Engineer: The target is LeuO, a helix-turn-helix transcriptional regulator from Pseudomonadota. The site combines short strands, the loops around them and neighbouring helices, and the binder is an antibody Fv.

Target sequence: MKSLQTLDLNLLKAFSVLMDERNVSKAAERLAITQPAMSGVLTRLRDSFDDPLFVQVQRGVVPTNQALELAPQVKKC

Starting design: VH: QVQLVQSGAEVKKPGASVKVSCKASGYTFTDGSMNWVRQAPGQGLEWMGEIIPYYGTAYYDEKFQGRVTMTRDTSISTAYMELSRLRSDDTAVYYCARADDWDDDGFAYWGQGTTVTVSS VL: DIQMTQSPSFLSASVGDRVTITCRASQSISSELAWYQQKPEKAPKRLIYKASTLESGVPSRFSGSGSGTEFTLTISSLQPEDFATYYCQQNHSYPLTFGQGTKLEIK

Structure prediction before any mutation:
């Protein structure tokens, strides 16, 4: 598991919002950013954890096991 | 660049099974779902189901429940669709398809199609 | 299941014409609709997603509009290469469903 202390706080905020929304467009709206900007954030998150964190389906996203494990840790920060 | 390459054409008898493969490249196979869509001769497009390669789980259209199995092998980035108890009205071109990254409205990428002919 | 109904099923038009194809959903799908072009013996090609967003590399003569239950695909000035069958597809609810198609022929 990647250390939370090495991650940008803005990335952690975006991760938490996406865990709540389970939908990229809704998460982008909640963060007041564009969907292309949200996609860029997700790419950086994936690179940081070497894990997809969220897998795309036709009705939104499904978190990976690593994302589910990470979520309560991110909330404590 | 994203590529979806399917197995070759198949000719089957009624009652047999067919297994079509779809090899993915140009993206991380486990990042998003793979969908299967078929098209009978002279007919429209019909969605069959969706597999999530990360989990290996699938959701099928009720019409195919009990006859279709969607699987994958993540070590070779390949999805499979198997249709059993074939009937003549299963004659169709079978496509694999996926969305673009973080784009959840339809399918940006399609395989070339696999013709399955079911005849007695 | 959400039924998608296209009209017309068949359309004949001349080069340079403005062409409109309509797709209706049996219940609201918000803007979760894609449009595809399919030429004979080829896989479908996505033209429009999210009802109105043009796919990269698709000519600007193509546009999409609508939300809820009624959607349109418009070709502002028909070209010879636009001869194809066009499908709409909803991505709002499983099972995903397509319209029956509109075959566009050039006069």
């Amino acid at each position: 598991m990647k250390s939370l202390q090495t991650l940008d706080l803005n990335l952690l905020k975006a991760f938490s919002v996406l865990m709540d929304e389970r939908n990229v467009s809704k998460a982008a709206e909640r963060l007041a950013i564009t969907q292309p900007a949200m996609s860029g954030v997700l790419t950086r998150l994936r690179d940081s954890f070497d894990d997809p964190l969220f897998v795309q389906v036709q009705r939104g996203v499904v978190p990976t096991n690593q994302a589910l494990e990470l979520a309560p840790q991110v909330k404590k920060c | 660049q994203v590529q979806l390459v399917q197995s070759g054409a198949e000719v089957k008898k009624p009652g047999a099974s067919v297994k079509v493969s779809c090899k993915a490249s140009g993206y991380t196979f486990t990042d998003g779902s793979m969908n299967w869509v078929r098209q009978a001769p002279g007919q429209g497009l019909e969605w069959m189901g969706e597999i999530i390669p990360y989990y290996g789980t699938a959701y099928y259209d009720e019409k195919f429940q009990g006859r279709v199995t969607m699987t994958r092998d993540t070590s070779i980035s390949t999805a499979y669709m198997e249709l059993s108890r074939l009937r003549s009205d299963d004659t169709a071109v079978y496509y694999c398809a996926r969305a673009d990254d973080w784009d959840d409205d339809g399918f940006a990428y399609w395989g070339q199609g696999t013709t399955v002919t079911v005849s007695s | 299941d959400i039924q998608m109904t296209q009209s017309p099923s068949f359309l004949s038009a001349s080069v340079g014409d403005r062409v409109t194809i309509t797709c209706r959903a049996s219940q609201s799908i918000s803007s979760e609709l894609a449009w595809y072009q399919q030429k004979p013996e080829k896989a479908p090609k996505r033209l429009i997603y999210k009802a109105s967003t043009l796919e990269s590399g698709v000519p600007s003569r193509f546009s999409g509009s609508g939300s809820g239950t009624e959607f349109t695909l418009t070709i502002s000035s028909l070209q010879p290469e636009d001869f194809a069958t066009y499908y709409c597809q909803q991505n709002h609810s499983y099972p995903l469903t397509f319209g029956q198609g509109t075959k566009l022929e050039i006069k």

Analyst: All the structures and outcomes here come from prediction, and none is measured. Numbering runs sequentially along each chain, without an antibody numbering scheme. Binder residues are marked heavy-chain or light-chain, and the others belong to the target.

Engineer: What does light-chain H92→G, in CDR-L3, do?

Analyst: It scores above the start and becomes the working design. Histidine and glycine both hydrogen-bond to target R59 through their backbone, so the ring is unnecessary for that contact. Light-chain N91 adds a backbone bond to R59, while heavy-chain D31 stops packing against R46. Glycine's flexibility may let the loop settle around R59.

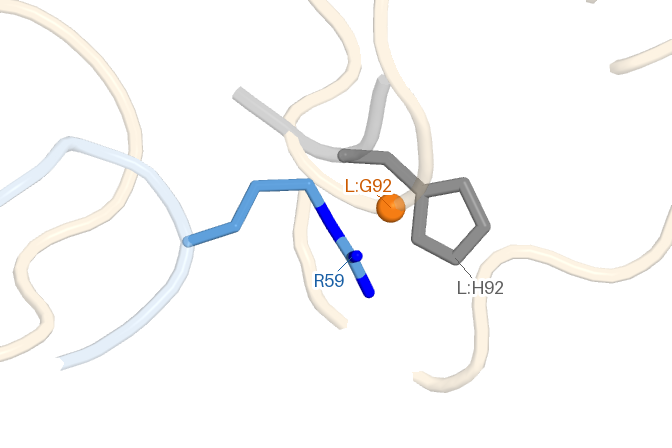
Light-chain H92→G beside target R59, with the old side chain gray, the new residue orange and the target blue. Throughout, dashed lines are the polar contacts of just the one model drawn; the text follows the consensus of the predictions, so the two can differ.

Engineer: How does heavy-chain E50→M, in CDR-H2, compare?

Analyst: It comes out far behind in the prediction and is dropped. Glutamate rests against target V57 and hydrogen-bonds to the backbone of Q58. With methionine, the antibody cannot be placed reliably, so there are no new contacts to read. A thioether is probably a poor substitute for a carboxylate as a hydrogen-bond acceptor.

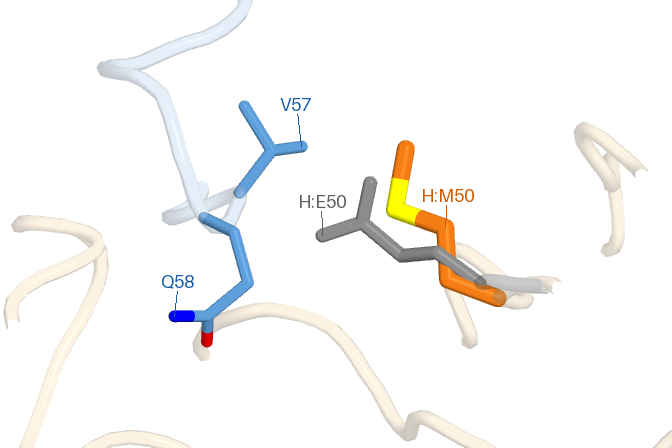
Heavy-chain E50→M, laid onto the earlier design's pose, with target V57 and Q58.

Engineer: And heavy-chain D31→L, in CDR-H1?

Analyst: This design is predicted to bind more tightly, so the swap is carried forward. Aspartate forms a salt bridge with target R46. Leucine gives that up and lies against R46 and P52, keeping the backbone-to-backbone bond with Q56. Proline's ring and arginine's carbon stem offer nonpolar surface, which may reward leucine more than the charge rewards aspartate. Other gains could contribute: heavy-chain D103 touches and hydrogen-bonds to Q35, and light-chain E32 forms a salt bridge with R59.

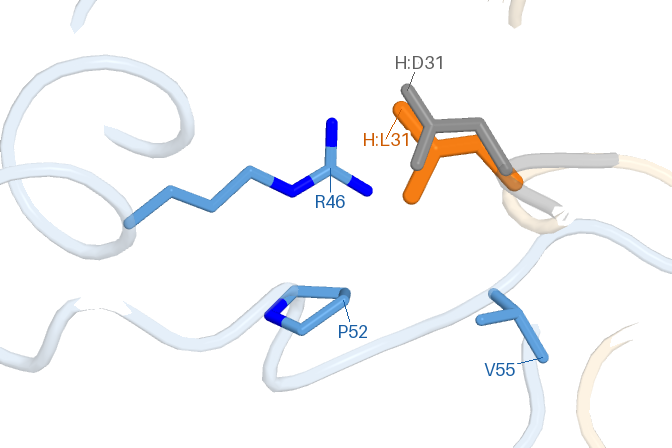
Heavy-chain D31→L with target R46, P52 and V55.

Engineer: What about its neighbour, heavy-chain G32→I?

Analyst: It is superior by the score and joins the working design. Glycine only grazes target Q56, whereas isoleucine packs against it, plausibly filling unused space. Heavy-chain W102 also gains contact with S39 and a backbone bond to Q56. The gain comes despite lost contacts between heavy-chain L31 and R46 and between heavy-chain E50 and V57, and a lost hydrogen bond from heavy-chain D103 to Q35.

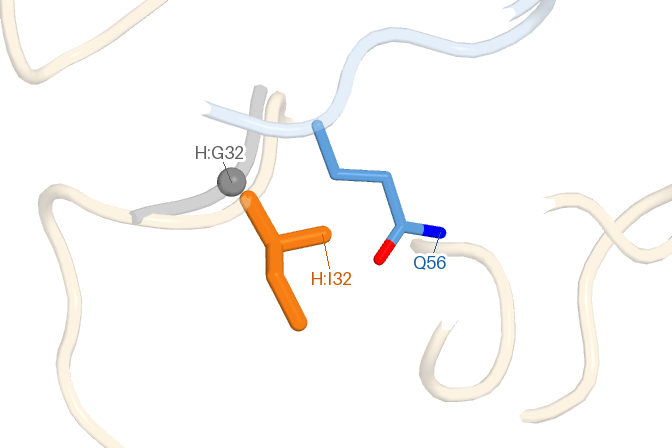
Heavy-chain G32→I with target Q56.

Engineer: Further along CDR-H1, how does heavy-chain N35→L fare?

Analyst: It is expected to reduce affinity, so asparagine stays. Its hydrogen bond to target Q58 gives way to simple packing, and glutamine's amide likely prefers a polar partner. Heavy-chain Y55 also loses its bond to the P63 backbone, while heavy-chain W102 loses contact with L42 and trades its bond to Q35 for packing.

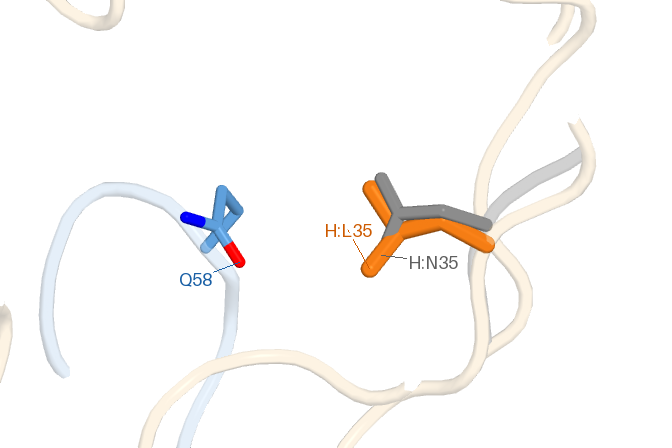
Heavy-chain N35→L with target Q58.

Engineer: What happens with heavy-chain M34→I?

Analyst: The design scores level with the working design, which keeps methionine. Neither residue at this CDR-H1 position holds a consistent contact with the target, and both are hydrophobic. Elsewhere, light-chain N91 gains packing with Q58 and heavy-chain W102 loses it with S39.

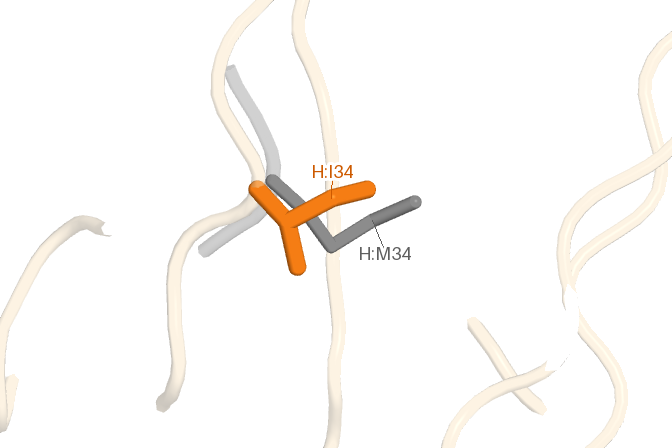
Heavy-chain M34→I, with no target residue near enough to draw.

Engineer: And heavy-chain S33→H, in the same loop?

Analyst: It scores far below the working design and is set aside. Serine pairs its backbone with that of target Q56 and sits against V57. The histidine design has no dependable modelled pose. Backbone pairing requires a close approach, so the ring may simply be too large.

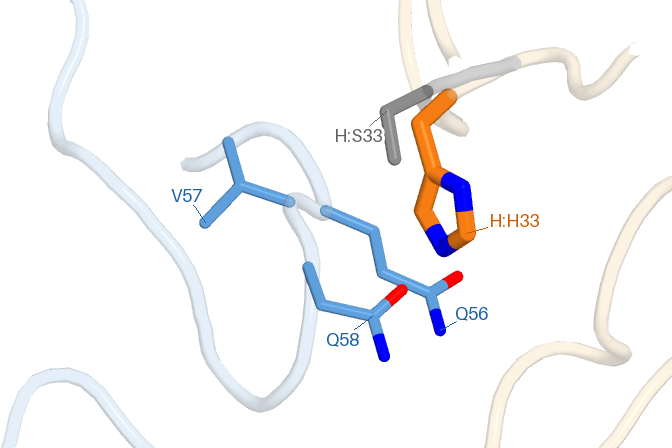
Heavy-chain S33→H with target Q56, V57 and Q58.

Engineer: Where does heavy-chain Y54→R, in CDR-H2, land?

Analyst: Predicted binding is about unchanged, and tyrosine stays. Both side chains lie across target P52, V55 and T64, and arginine adds a salt bridge to D51. Covering that patch may be what counts, with the charge pair perhaps only repaying the cost of shedding water.

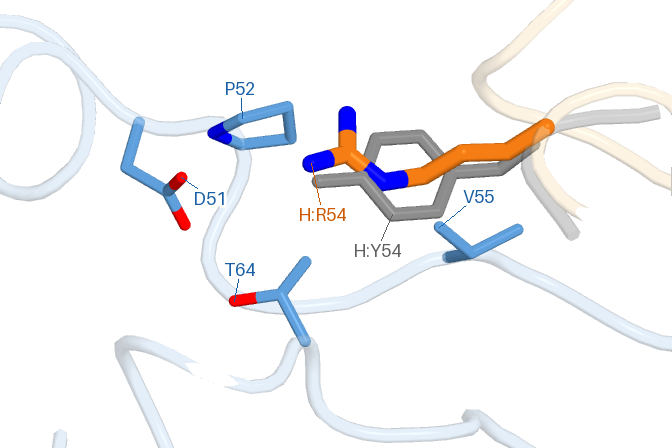
Heavy-chain Y54→R with target D51, P52, V55 and T64.

Engineer: What does the reversal, light-chain G92→H, do now?

Analyst: It comes out even in the prediction, so glycine remains. The backbone bond to target R59 persists, while the one from light-chain N91 disappears. Glycine's earlier advantage does not show alongside the two CDR-H1 swaps, and the contacts do not explain why.

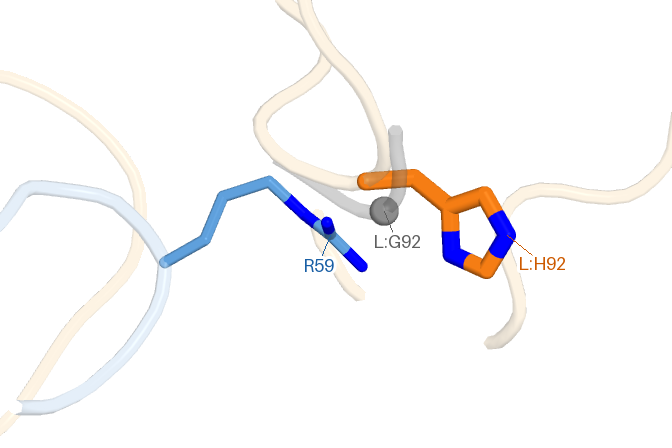
Light-chain G92→H with target R59.

Engineer: And light-chain G92→E?

Analyst: It is comparable by the score and is not adopted. Glutamate keeps the backbone bond to target R59 but forms no salt bridge with it, and light-chain N91 again loses its backbone bond there. Across these residues, the position appears to act mainly through its backbone.

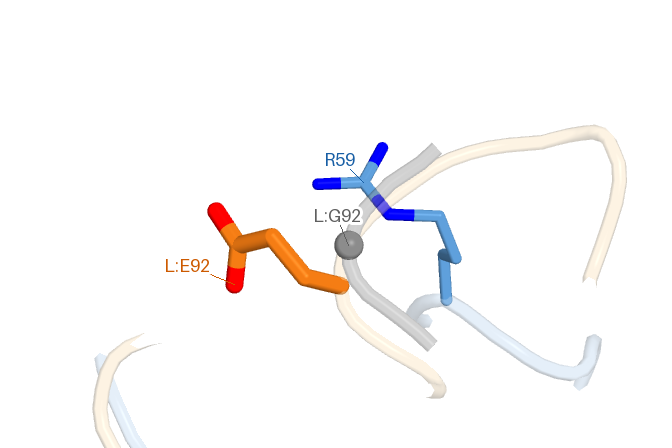
Light-chain G92→E with target R59.

Engineer: How about heavy-chain S33→I?

Analyst: That design is predicted to bind much more weakly, and serine stays. Isoleucine touches target Q56 as well as V57, and its backbone still bonds to Q56, but the backbone-to-backbone pairing is gone. Heavy-chain N35 loses its bond to Q58, heavy-chain E50 shifts from the backbone of Q58 to its side chain, and heavy-chain Y54 leaves T64. Together with histidine, this suggests that extra bulk here disturbs the fit along the target strand.

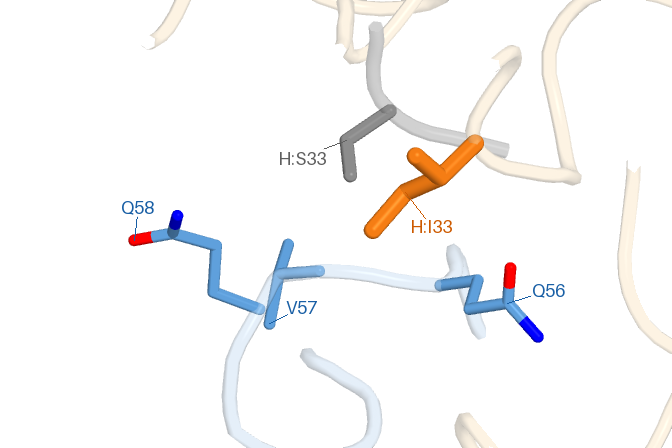
Heavy-chain S33→I with target Q56, V57 and Q58.

Engineer: In CDR-L3, what comes of light-chain N91→D?

Analyst: No clear change in affinity is expected, so asparagine is retained. It bonds to both the backbone and side chain of target Q58, and through its own backbone to R59. Aspartate keeps only the bond to the Q58 side chain and packs against that residue, while heavy-chain L31 regains contact with R46. A similarly sized polar partner for Q58 seems sufficient.

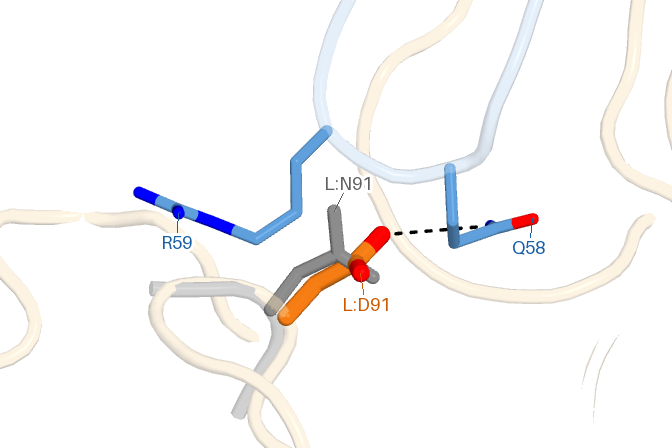
Light-chain N91→D with target Q58 and R59.

Engineer: And heavy-chain T30→L, in CDR-H1?

Analyst: It roughly ties with the working design and is left out. Either residue only brushes target V55, so the larger hydrophobic group finds little to cover. A salt bridge from light-chain E32 to R59 appears without evident benefit.

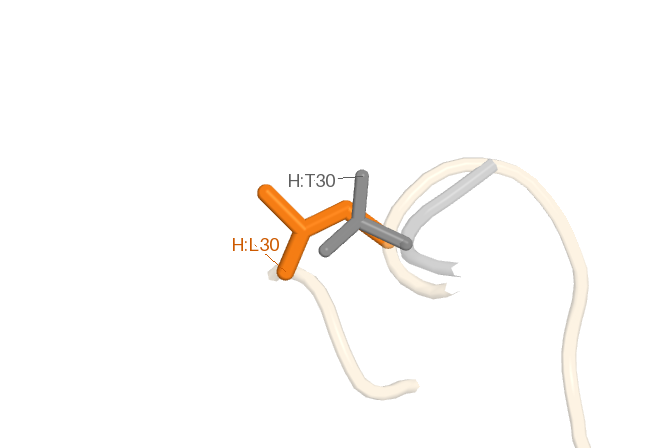
Heavy-chain T30→L, with no target residue close enough to show.

Engineer: What does heavy-chain A99→L do in CDR-H3?

Analyst: It is inferior by the score, so alanine stays. Alanine scarcely reaches target Q56 and Q58, while leucine presses against both. However, heavy-chain N35 and light-chain N91 each lose their bond to the Q58 side chain. The added bulk probably crowds that glutamine away from its polar partners.

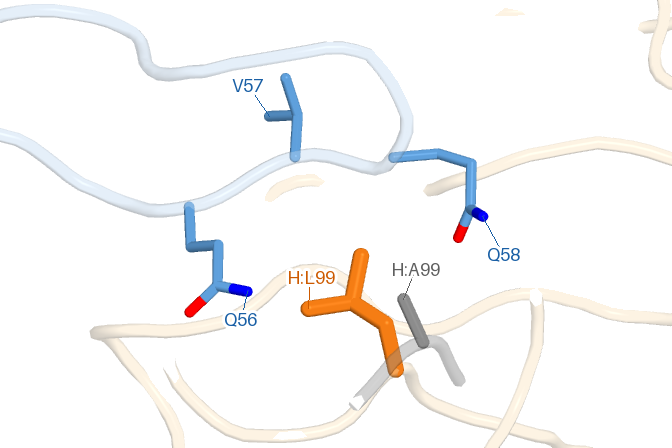
Heavy-chain A99→L with target Q56, V57 and Q58.

Engineer: How does light-chain L96→Y, in CDR-L3, turn out?

Analyst: The prediction puts it behind, and leucine is kept. Leucine contacts target Q58, and tyrosine extends that contact to R59. Yet Q58 loses its bond with heavy-chain N35, its backbone bond with light-chain N91 and its packing with light-chain Y94. Here too, a larger side chain seems to disrupt more than it adds.

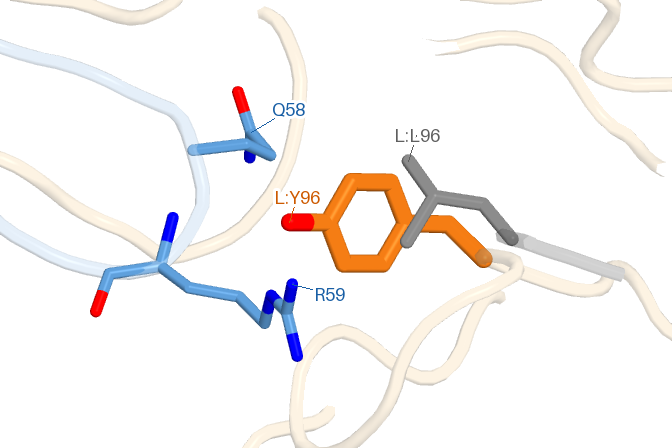
Light-chain L96→Y with target Q58 and R59.

Engineer: What about heavy-chain D103→L, in CDR-H3?

Analyst: It scores about the same, leaving the working design unchanged. Aspartate has only a glancing contact with target Q56, and leucine leans on Q35 instead. A nonpolar group may gain little from meeting that polar residue.

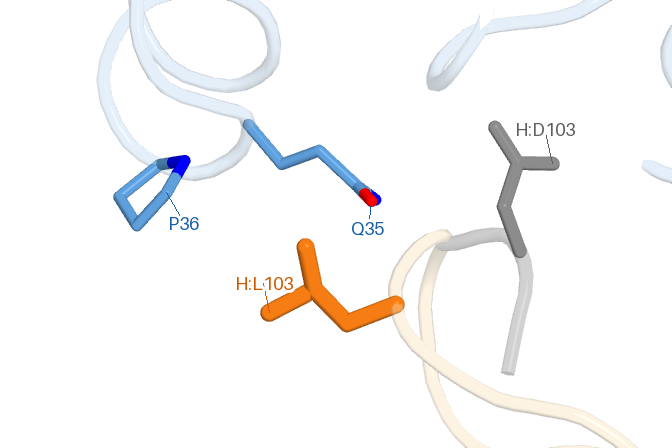
Heavy-chain D103→L, with the old binder laid onto the new pose, beside target Q35 and P36.

Engineer: And heavy-chain E50→P?

Analyst: It is expected to reduce affinity sharply and is discarded. Glutamate's bond to the target Q58 backbone vanishes, and proline makes no lasting contact. Light-chain Y94 also loses its packing and hydrogen bond with R59, and heavy-chain W102 its backbone bond to Q35. Proline may distort the local backbone, but the deficit it shares with methionine is the missing carboxylate.

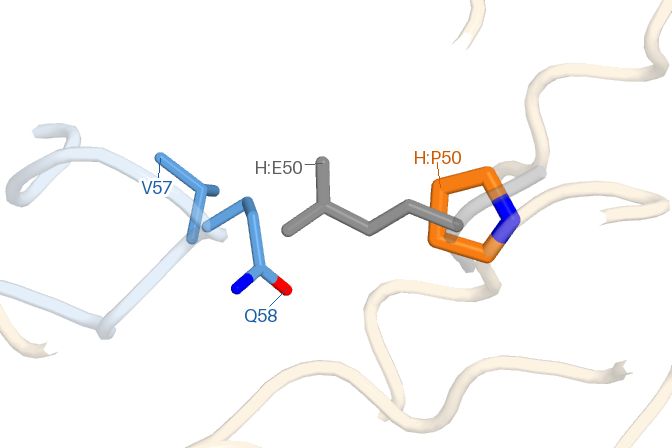
Heavy-chain E50→P with target V57 and Q58.

Engineer: How does heavy-chain D103→Q compare?

Analyst: The two designs are on a par in the prediction, so aspartate stays. Glutamine likewise only skims target Q56, and heavy-chain L31 regains contact with R46. Taken with leucine, this suggests that the negative charge here matters little.

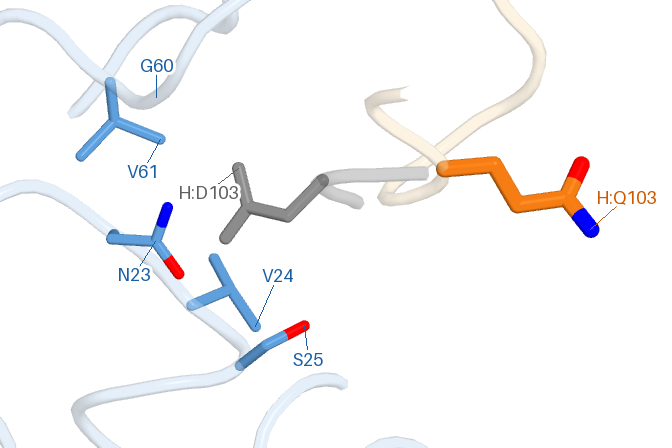
Heavy-chain D103→Q with target N23, V24, S25, G60 and V61.

Engineer: Which design is best overall?

Analyst: It is light-chain H92→G + heavy-chain D31→L + heavy-chain G32→I. It scores far above the start, and its interface is predicted with confidence.

Final design: VH: QVQLVQSGAEVKKPGASVKVSCKASGYTFTLISMNWVRQAPGQGLEWMGEIIPYYGTAYYDEKFQGRVTMTRDTSISTAYMELSRLRSDDTAVYYCARADDWDDDGFAYWGQGTTVTVSS VL: DIQMTQSPSFLSASVGDRVTITCRASQSISSELAWYQQKPEKAPKRLIYKASTLESGVPSRFSGSGSGTEFTLTISSLQPEDFATYYCQQNGSYPLTFGQGTKLEIK

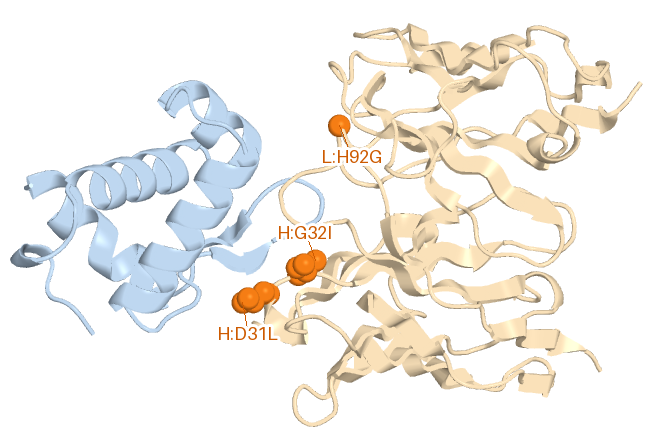
The whole final complex, with the target pale blue, the binder pale orange and the side chains that differ from the start as orange spheres.

Engineer: What does this target want from a binder?

Analyst: The predictions favor a close fit along target Q56 to R59. Heavy-chain L31 and heavy-chain S33 pair with the Q56 backbone. Hydrophobic side chains are favored at heavy-chain positions 31 and 32, against P52 and Q56, with a small one at heavy-chain position 33. Target Q58 is best served by polar partners, namely heavy-chain N35, heavy-chain E50 and asparagine or aspartate at light-chain position 91. Heavy-chain F107, light-chain Y94 and light-chain L96 pack around it.

On the flanks, heavy-chain W102 covers V24, S39, L42, R46 and V61, though no swap tests it, and either tyrosine or arginine at heavy-chain position 54 covers P52, V55 and T64. Heavy-chain positions 30, 34 and 103 tolerate the swaps tried, as does light-chain position 92 in the final design.

The predictions argue against removing the heavy-chain E50 carboxylate, making heavy-chain N35 nonpolar, or enlarging heavy-chain S33, heavy-chain A99 or light-chain L96. Added packing is favored only where it leaves the backbone pairing with Q56 and the hydrogen bonds around Q58 intact.